# Nanobody substitutions against endoplasmic reticulum aminopeptidase 1-like

The target was endoplasmic reticulum aminopeptidase 1-like from Euteleosteomorpha, possibly a single domain of it.

Target sequence: MKTQDLPDVVVSVSKNPHGYQLAWDFLRANWHTMIKKFDLGSSTISYLVTGVTNQYSTREMLDEVRSFFGSLTEETGSEMRCILQAYETIEDNIRWMDKNLPLLQAWLDKRNRRVSHEDL

Starting nanobody, numbered sequentially: DVQLVESGGGLVQPGGSLRLSCAASGDTSNILIMGWYRQAPGKQRELVATIFDEEFINYADSVKGRFTISRDNAKNTVYLQMNSLRPEDTAVYYCNAWTRRRSGLLDDYWGQGTLVTVSS

Predicted complex (target, then binder):
Amino acid sequence: MKTQDLPDVVVSVSKNPHGYQLAWDFLRANWHTMIKKFDLGSSTISYLVTGVTNQYSTREMLDEVRSFFGSLTEETGSEMRCILQAYETIEDNIRWMDKNLPLLQAWLDKRNRRVSHEDL
Amino acid sequence: DVQLVESGGGLVQPGGSLRLSCAASGDTSNILIMGWYRQAPGKQRELVATIFDEEFINYADSVKGRFTISRDNAKNTVYLQMNSLRPEDTAVYYCNAWTRRRSGLLDDYWGQGTLVTVSS
Repeated sequence: MKTQDLPDVVVSVSKNPHGYQLAWDFLRANWHTMIKKFDLGSSTISYLVTGVTNQYSTREMLDEVRSFFGSLTEETGSEMRCILQAYETIEDNIRWMDKNLPLLQAWLDKRNRRVSHEDL
Repeated sequence: DVQLVESGGGLVQPGGSLRLSCAASGDTSNILIMGWYRQAPGKQRELVATIFDEEFINYADSVKGRFTISRDNAKNTVYLQMNSLRPEDTAVYYCNAWTRRRSGLLDDYWGQGTLVTVSS
């Protein structure tokens, strides 16, 4: 596997629900190596950050992402636009879940009762 | 489909060493990532080590400096050398592989696990 292919592989892993943690762990462990190989401001690094994190929707995941990138210096990426946008995307996902998850649960509960009644 | 078979688990004293092996068979030409996870009784499965290639290897913090992952691509086999074993390393160790399907999507495959017990 060539180094140029690695970002696509990592992002593809993150699209599988079983792969979210693996992709995040890879990004953390190899961040400094990758920004040297692809340059900090590259579209490749932006693609990697966005692809790995944009599906997160819990406070715990947001805290972990903020903790890692917040530990970086300005020279190693702490204030990159794609990272700041990732925080906002995860925050938006959390707000959507907070607003809509109770409604979805209530709908599923009604559907389950209706299905059971009709099966009689 | 890929089949993964772990071997090398057993009972060992604290401070001892074990070497785990995981042989892949079946459709092995598209294996991109191999790794080891572990699950102790009553705990969630956790990452131990993953290998994307020789340059990109990840370890859990709890095993850095004690465990070494390696891969023999000609044999489609991944190894975990575990040194300086501690009672907290006791777990079922699972081999994992990520493969690319013809569609380009990535899937994960898991072995059935091998038990490692570190006890006096």

Nothing was measured in the lab: all structures and outcomes were computer predictions.

## Variant 1

In the binder's CDR1, Asn30, which made no steady contact, was changed to Gly, and Ile33, which lay against the target's Val9, to Leu. With these substitutions, the complex was predicted to form more readily, making this the current lead. Leu33 kept Val9 and also reached the target's Phe26. Its branch point, farther from the backbone, may have helped it bridge these hydrophobic residues, though Gly30 could have contributed.

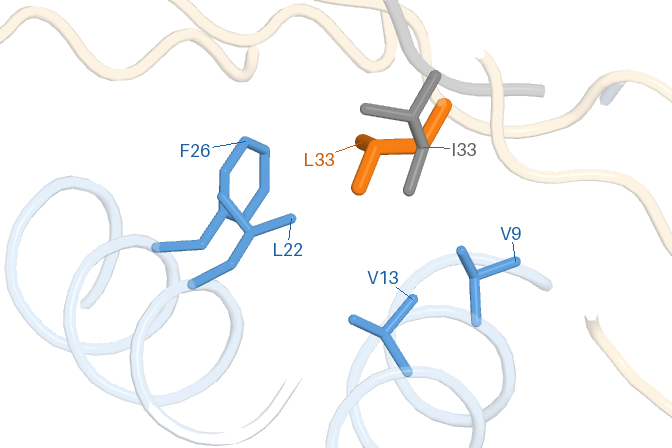
Ile33 to Leu near the target's Val9 and Phe26, with the old side chain gray, the new one orange and target residues blue. Each close-up shows one of several predicted models, with close polar atoms joined by dashes; a bond that most other predictions lack is treated as absent in the text.

## Variant 2

Leu33 to Met was paired with Phe52 to Ile in CDR2. Leu33 had touched the target's Val9 and Phe26, and Phe52 its Met1, Lys2 and Leu6. After these substitutions, predicted affinity was far below the current lead's. No reliable pose emerged. Both replacements were hydrophobic, suggesting that shape mattered too.

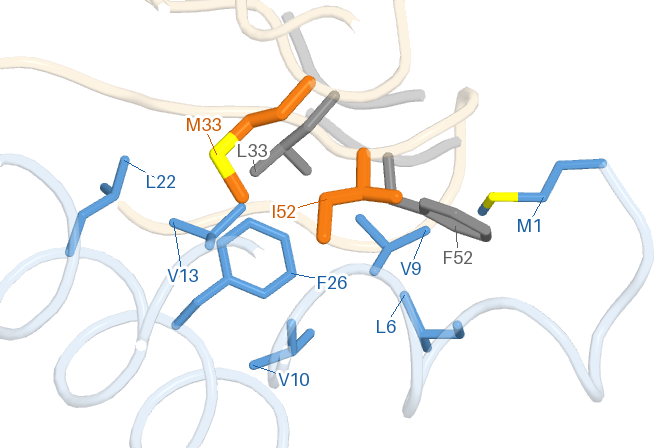
Leu33 to Met and Phe52 to Ile among the target's Met1, Leu6, Val9 and Phe26.

## Variant 3

Asn58 to Leu altered a CDR2 residue resting on the target's Phe26 and Ala29, while Arg100 to Lys altered a CDR3 residue salt-bridged to its Asp8. Once both were made, the modelled interaction was greatly strengthened, and this became the current lead. Leu58 kept both neighbours and added the target's Asp25, whereas Lys100 had no lasting contact. A hydrocarbon side chain plausibly suited this largely nonpolar patch better than an amide, although neither substitution was tried alone.

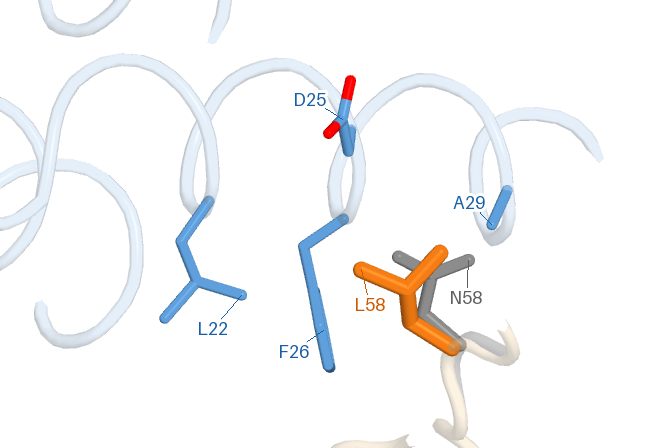
Asn58 to Leu beside the target's Asp25, Phe26 and Ala29.

## Variant 4

Phe52 to Leu and Phe56 to Ile replaced two CDR2 rings. Phe52 had touched the target's Met1 and Leu6, and Phe56 its Thr3, Leu6, Phe26, Asn30, Thr33 and Met34. The resulting binder was predicted to hold the target much less firmly than the current lead. Leu52 retained its partners, but Ile56 reached only Leu6, Phe26 and Asn30, and the binder's Ile57 lost its backbone hydrogen bond to that asparagine. Isoleucine probably covered too little of the site.

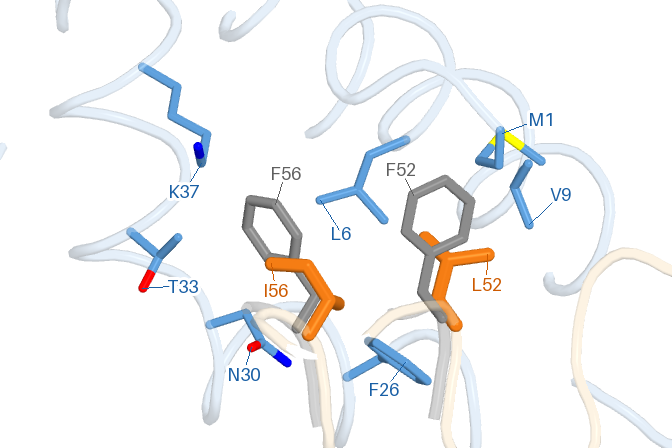
Phe52 to Leu and Phe56 to Ile near the target's Met1, Leu6, Phe26 and Asn30.

## Variant 5

Phe56 to Ile, at the same broad contact, was combined with Asp107 to Asn, at a CDR3 residue hydrogen-bonded to the target's Asn16. The prediction left affinity far below the current lead's. Ile56 again missed the target's Thr3 and Met34, and Asn107 only grazed Asn16. Either reduced packing or the loss of a charged hydrogen-bond acceptor could have been responsible.

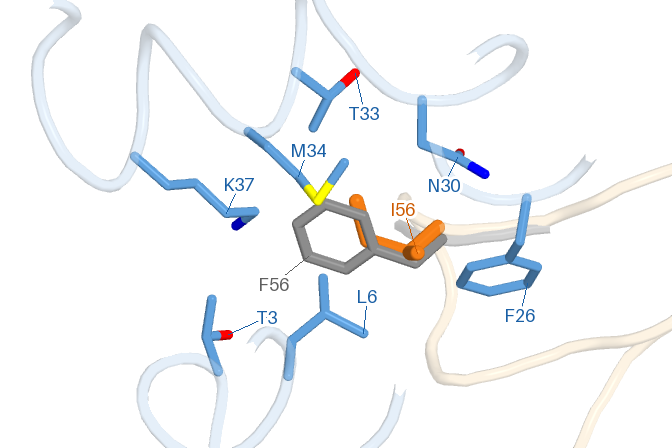
Phe56 to Ile among the target's Thr3, Leu6, Phe26 and Met34.

## Variant 6

Trp98 to Asp and Leu106 to Arg both fell in CDR3. Trp98 had spanned the target's Val13, Asn16, His18, Gly19 and Leu22, while Leu106 touched its Val9 and Ser12 and made a backbone hydrogen bond to Asn16. With these included, the binder was expected to underperform the current lead badly. Its placement was uncertain, and charges were probably poor substitutes for nonpolar bulk on this uncharged surface.

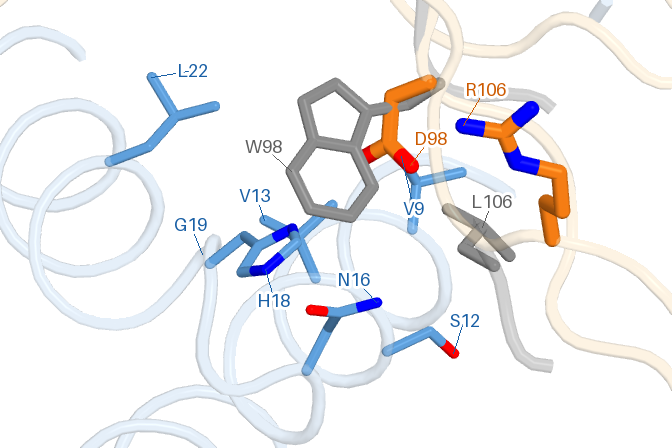
Trp98 to Asp and Leu106 to Arg, overlaid on the earlier pose, near the target's Val9, Val13 and Leu22.

## Variant 7

Phe56 to Leu and Leu58 to Gly changed two residues flanking the target's Phe26, the first also reaching its Leu6 and Met34, the second its Asp25 and Ala29. The complex was predicted to form far less readily than the current lead's. No dependable pose was found. Shrinking both side chains likely uncovered too much hydrophobic surface.

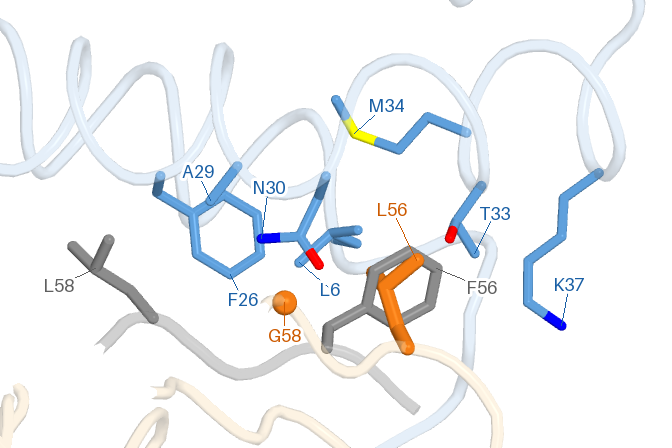
Phe56 to Leu and Leu58 to Gly around the target's Phe26 and Ala29.

## Variant 8

This variant combined Phe52 to Leu, Trp98 to Phe and Asp108 to Ala. Phe52 had met the target's Met1 and Leu6, Trp98 its surface from Val13 to Leu22, and CDR3's Asp108 had hydrogen-bonded to its His18. Afterwards, computed affinity fell far below the current lead's. Without a trustworthy pose, the loss could not be assigned to the smaller side chains or the missing carboxylate.

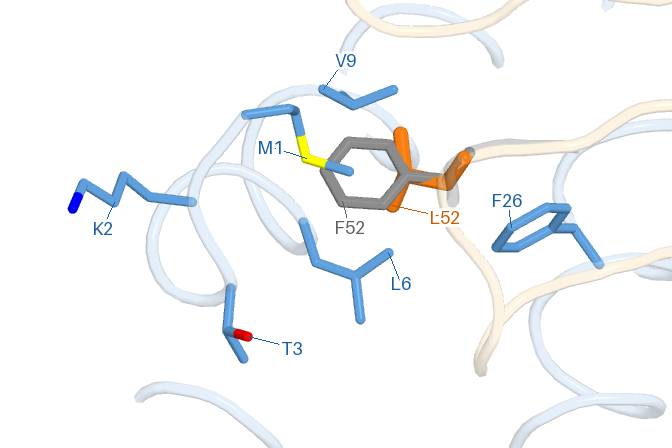
Phe52 to Leu near the target's Met1, Leu6 and Val9.

## Variant 9

CDR2 received Asp53 to Asn, Phe56 to Gly and Ile57 to Thr. Asp53 had grazed the target's Thr3, Phe56 had packed widely around its Phe26, and Ile57 had made a backbone hydrogen bond to its Asn30. Once these were made, the predicted interaction was severely undermined relative to the current lead. Asn53 met the target's Met1, but Gly56 and Thr57 scarcely reached Phe26 and Asn30. Removing the ring was the likeliest cause.

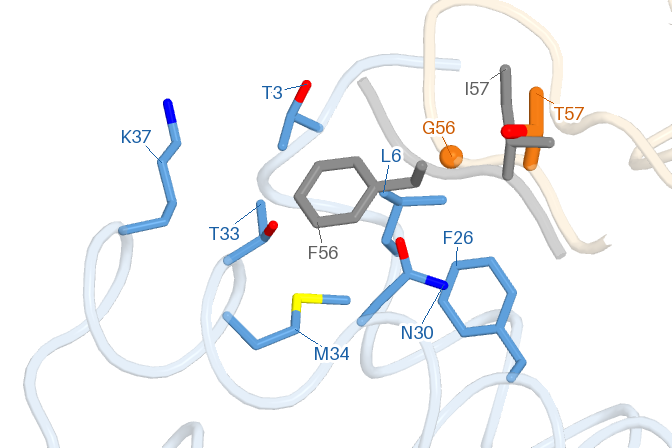
Phe56 to Gly and Ile57 to Thr beside the target's Phe26 and Asn30.

## Variant 10

The substitutions were Phe52 to Tyr, Asp53 to Tyr and Leu106 to Phe. The old residues had respectively touched the target's Met1 and Leu6, brushed its Thr3, and covered its Val9 and Ser12. With them replaced, the modelled binder held on less firmly than the current lead. Tyr52 hydrogen-bonded to the backbone of the target's Lys2, Tyr53 rested on that lysine, and Phe106 added Val13. However, the binder's Leu32, Leu47 and Asp107 lost contacts, suggesting that the added bulk shifted the fit.

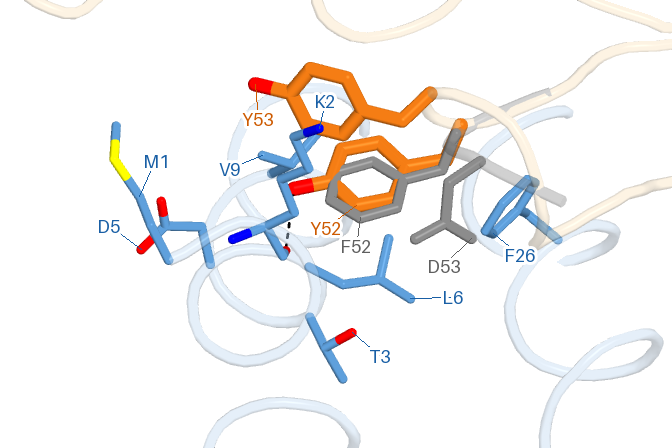
Phe52 to Tyr and Asp53 to Tyr near the target's Met1, Lys2 and Leu6.

## Variant 11

Phe52 to Ile, by the target's Met1 and Leu6, accompanied Leu106 to Tyr, by its Val9 and Ser12. Together they appeared to leave predicted affinity far below the current lead's. Ile52 added the target's Val9 and Phe26, and Tyr106 hydrogen-bonded to Ser12 but left Val9. The binder's Leu33 lost Phe26 and its Asp108 lost the bond to His18, so local gains may have cost packing elsewhere.

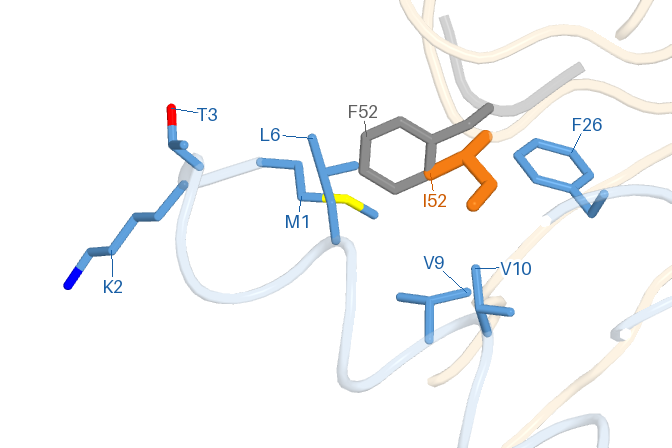
Phe52 to Ile among the target's Met1, Leu6, Val9 and Phe26.

## Variant 12

Leu33 to Ile, Phe52 to Ile and Asp108 to Glu were made together. Leu33 had bridged the target's Val9 and Phe26, Phe52 had touched its Met1 and Leu6, and Asp108 had bonded to its His18. Carrying these, the binder was expected to fall far short of the current lead. Ile33 lost Phe26, Ile52 traded Met1 for Val9 and Phe26, and Glu108 only brushed His18. The longer acid may have been poorly placed to hydrogen-bond.

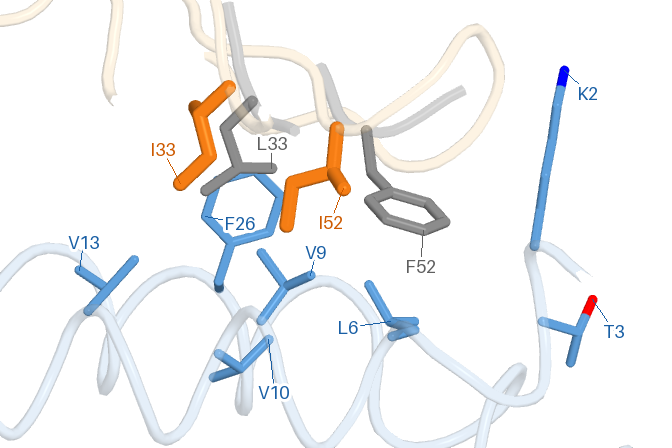
Leu33 to Ile and Phe52 to Ile near the target's Leu6, Val9 and Phe26.

## Variant 13

Asp53 to Tyr changed a residue skimming the target's Thr3, and Leu106 to Asn one lying on its Val9 and Ser12. The complex was predicted to form much less readily than the current lead's. Tyr53 bonded to the backbone of the target's Met1, but the binder's Leu32 and Phe52 lost that methionine. Asn106 kept only its backbone bond to the target's Asn16. Crowding at 53 or polarity at 106 could explain the loss.

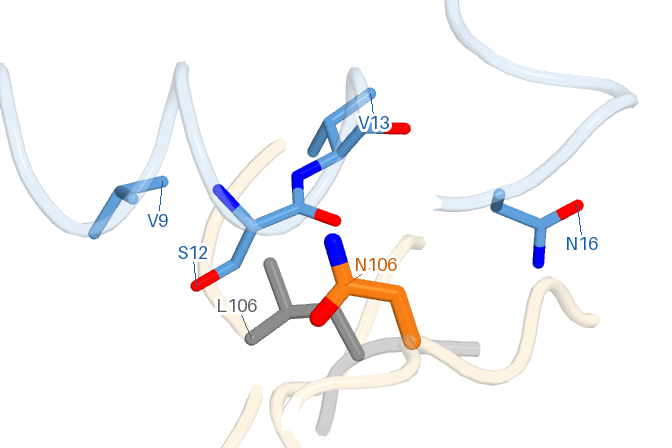
Leu106 to Asn beside the target's Val9, Ser12 and Asn16.

## Variant 14

Glu55 to Asp and Ile57 to Thr were tried in CDR2. Glu55 had touched the target's Thr33 and salt-bridged to its Lys37, while Ile57's backbone bonded to its Asn30. Afterwards, predicted affinity was about the same, and the current lead stayed. Both the bridge and the bond survived, presumably because Asp kept the charge and a backbone bond needs no particular side chain.

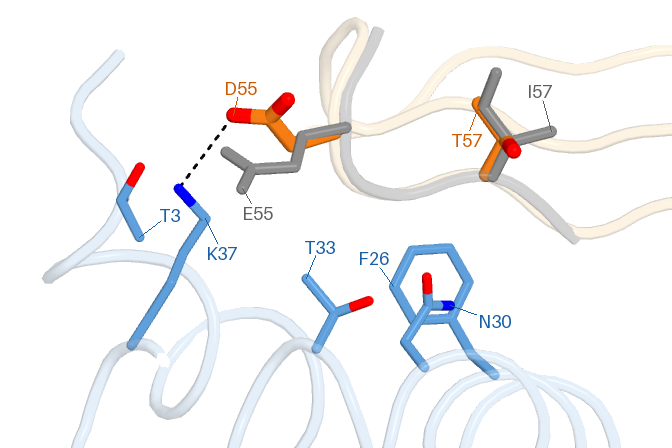
Glu55 to Asp and Ile57 to Thr near the target's Asn30, Thr33 and Lys37.

## Variant 15

Ile31 to Thr altered a CDR1 residue that grazed the target's Met1, and Thr50 to Glu a CDR2 residue against its Leu22 and Phe26. Once they were made, the computed interaction was far weaker than the current lead's. No credible pose resulted. Burying a carboxylate against two hydrophobic residues was the more probable problem.

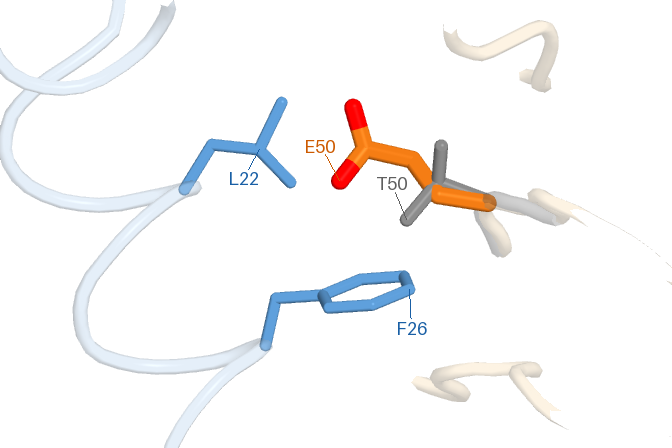
Thr50 to Glu, overlaid on the earlier pose, beside the target's Leu22 and Phe26.

## Variant 16

This variant made Asp53 to Ser, Ser103 to Asn and Leu106 to Val. Asp53 had brushed the target's Thr3, CDR3's Ser103 had no steady partner, and Leu106 had touched the target's Val9, Ser12 and Asn16. With these, the binder was predicted to hold the target more firmly, and it became the current lead. Ser53 and Asn103 made no lasting contact. Val106 kept Ser12 and the backbone bond to Asn16, while the binder's Phe52 picked up Val9. The contacts did not clearly explain the gain.

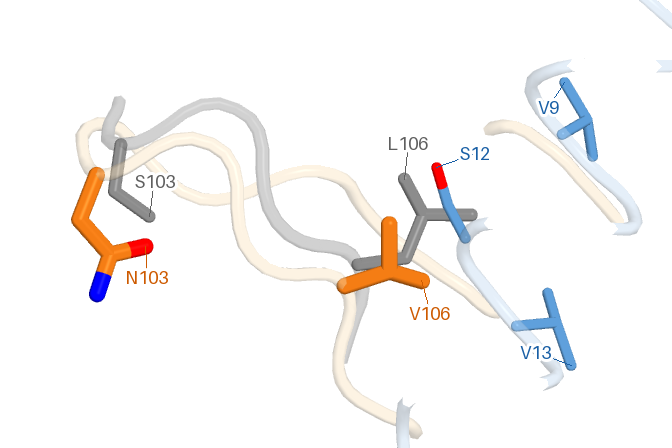
Ser103 to Asn and Leu106 to Val, with the target's Val9, Ser12 and Val13.

## Variant 17

Thr50 to Trp and Trp98 to Ser changed two residues sharing the target's Leu22. Thr50 had also touched its Phe26, and Trp98 its Val13, Asn16, His18 and Gly19. The pair left modelled affinity far below the current lead's. Trp50 added Val13, but Ser98 made no steady contact, and the binder's Val106 and Asp107 lost their bonds to Asn16. The relocated ring apparently could not support CDR3 as Trp98 had.

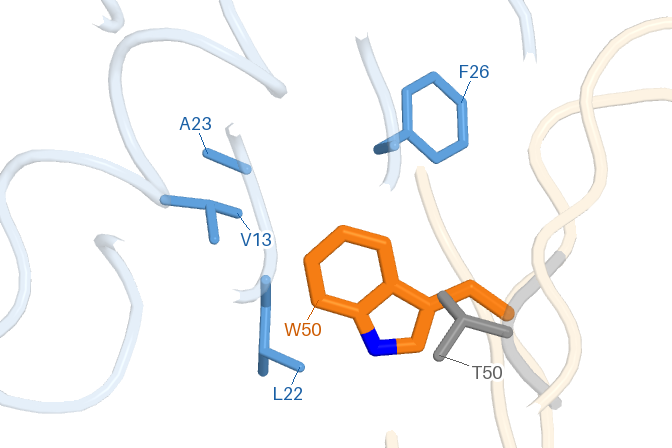
Thr50 to Trp near the target's Val13, Leu22 and Phe26.

## Variant 18

Leu33 to Ser joined Phe52 to Ile. Leu33 had touched the target's Val9 and Phe26, and Phe52 its Met1, Lys2, Leu6 and Val9. With both included, the binder was expected to trail the current lead by a wide margin. Ile52 exchanged Lys2 for Phe26, Ser33 had no steady partner, and the binder's Asp108 lost its bond to the target's His18. Serine was probably too small and polar for this patch.

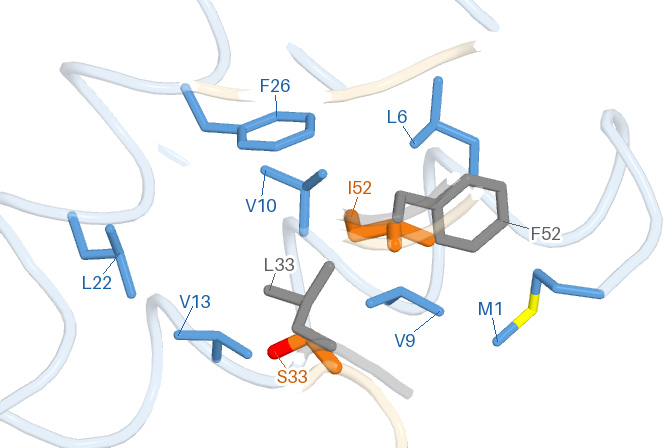
Leu33 to Ser and Phe52 to Ile among the target's Leu6, Val9 and Phe26.

## The final design

Variant 16 was the best overall, with a confidently modelled interface and far stronger predicted binding than the start. It carried Asn30 to Gly, Ile33 to Leu, Asp53 to Ser, Asn58 to Leu, Arg100 to Lys, Ser103 to Asn and Leu106 to Val.

Final sequence: DVQLVESGGGLVQPGGSLRLSCAASGDTSGILLMGWYRQAPGKQRELVATIFSEEFILYADSVKGRFTISRDNAKNTVYLQMNSLRPEDTAVYYCNAWTKRRNGLVDDYWGQGTLVTVSS

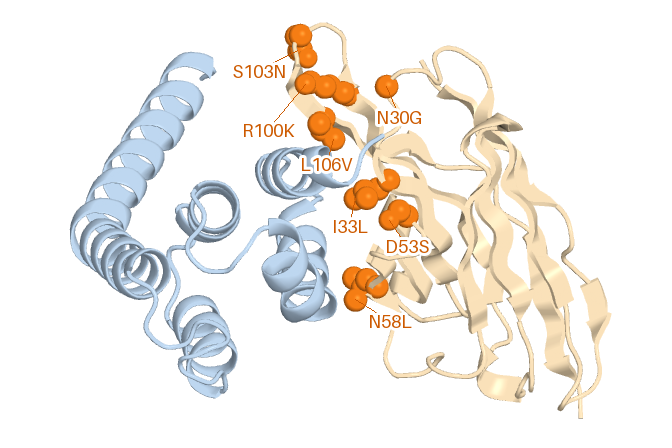
The final complex, with the target pale blue, the binder pale orange and substituted side chains as orange spheres.

## What the target wanted

The predictions favored hydrophobic cover over the target's helical Leu6, Val9, Val13, Leu22 and Phe26. The binder's Phe52, Phe56 and Trp98 supplied the rings, and every variant replacing one fared worse, though always alongside other substitutions. Leucines at 33 and 58 and a small, uncharged Thr50 completed the packing around the target's Phe26, while Val or Leu suited binder position 106.

Around the edge, the predictions favored Glu or Asp at binder position 55 facing the target's Lys37, Asp107 and Asp108 facing its Asn16 and His18, and backbone bonds from binder positions 57 and 106 to its Asn30 and Asn16. They argued against shrinking the rings, putting charged or strongly polar groups on the hydrophobic face, and adding aromatic bulk at binder positions 50, 53 or 106.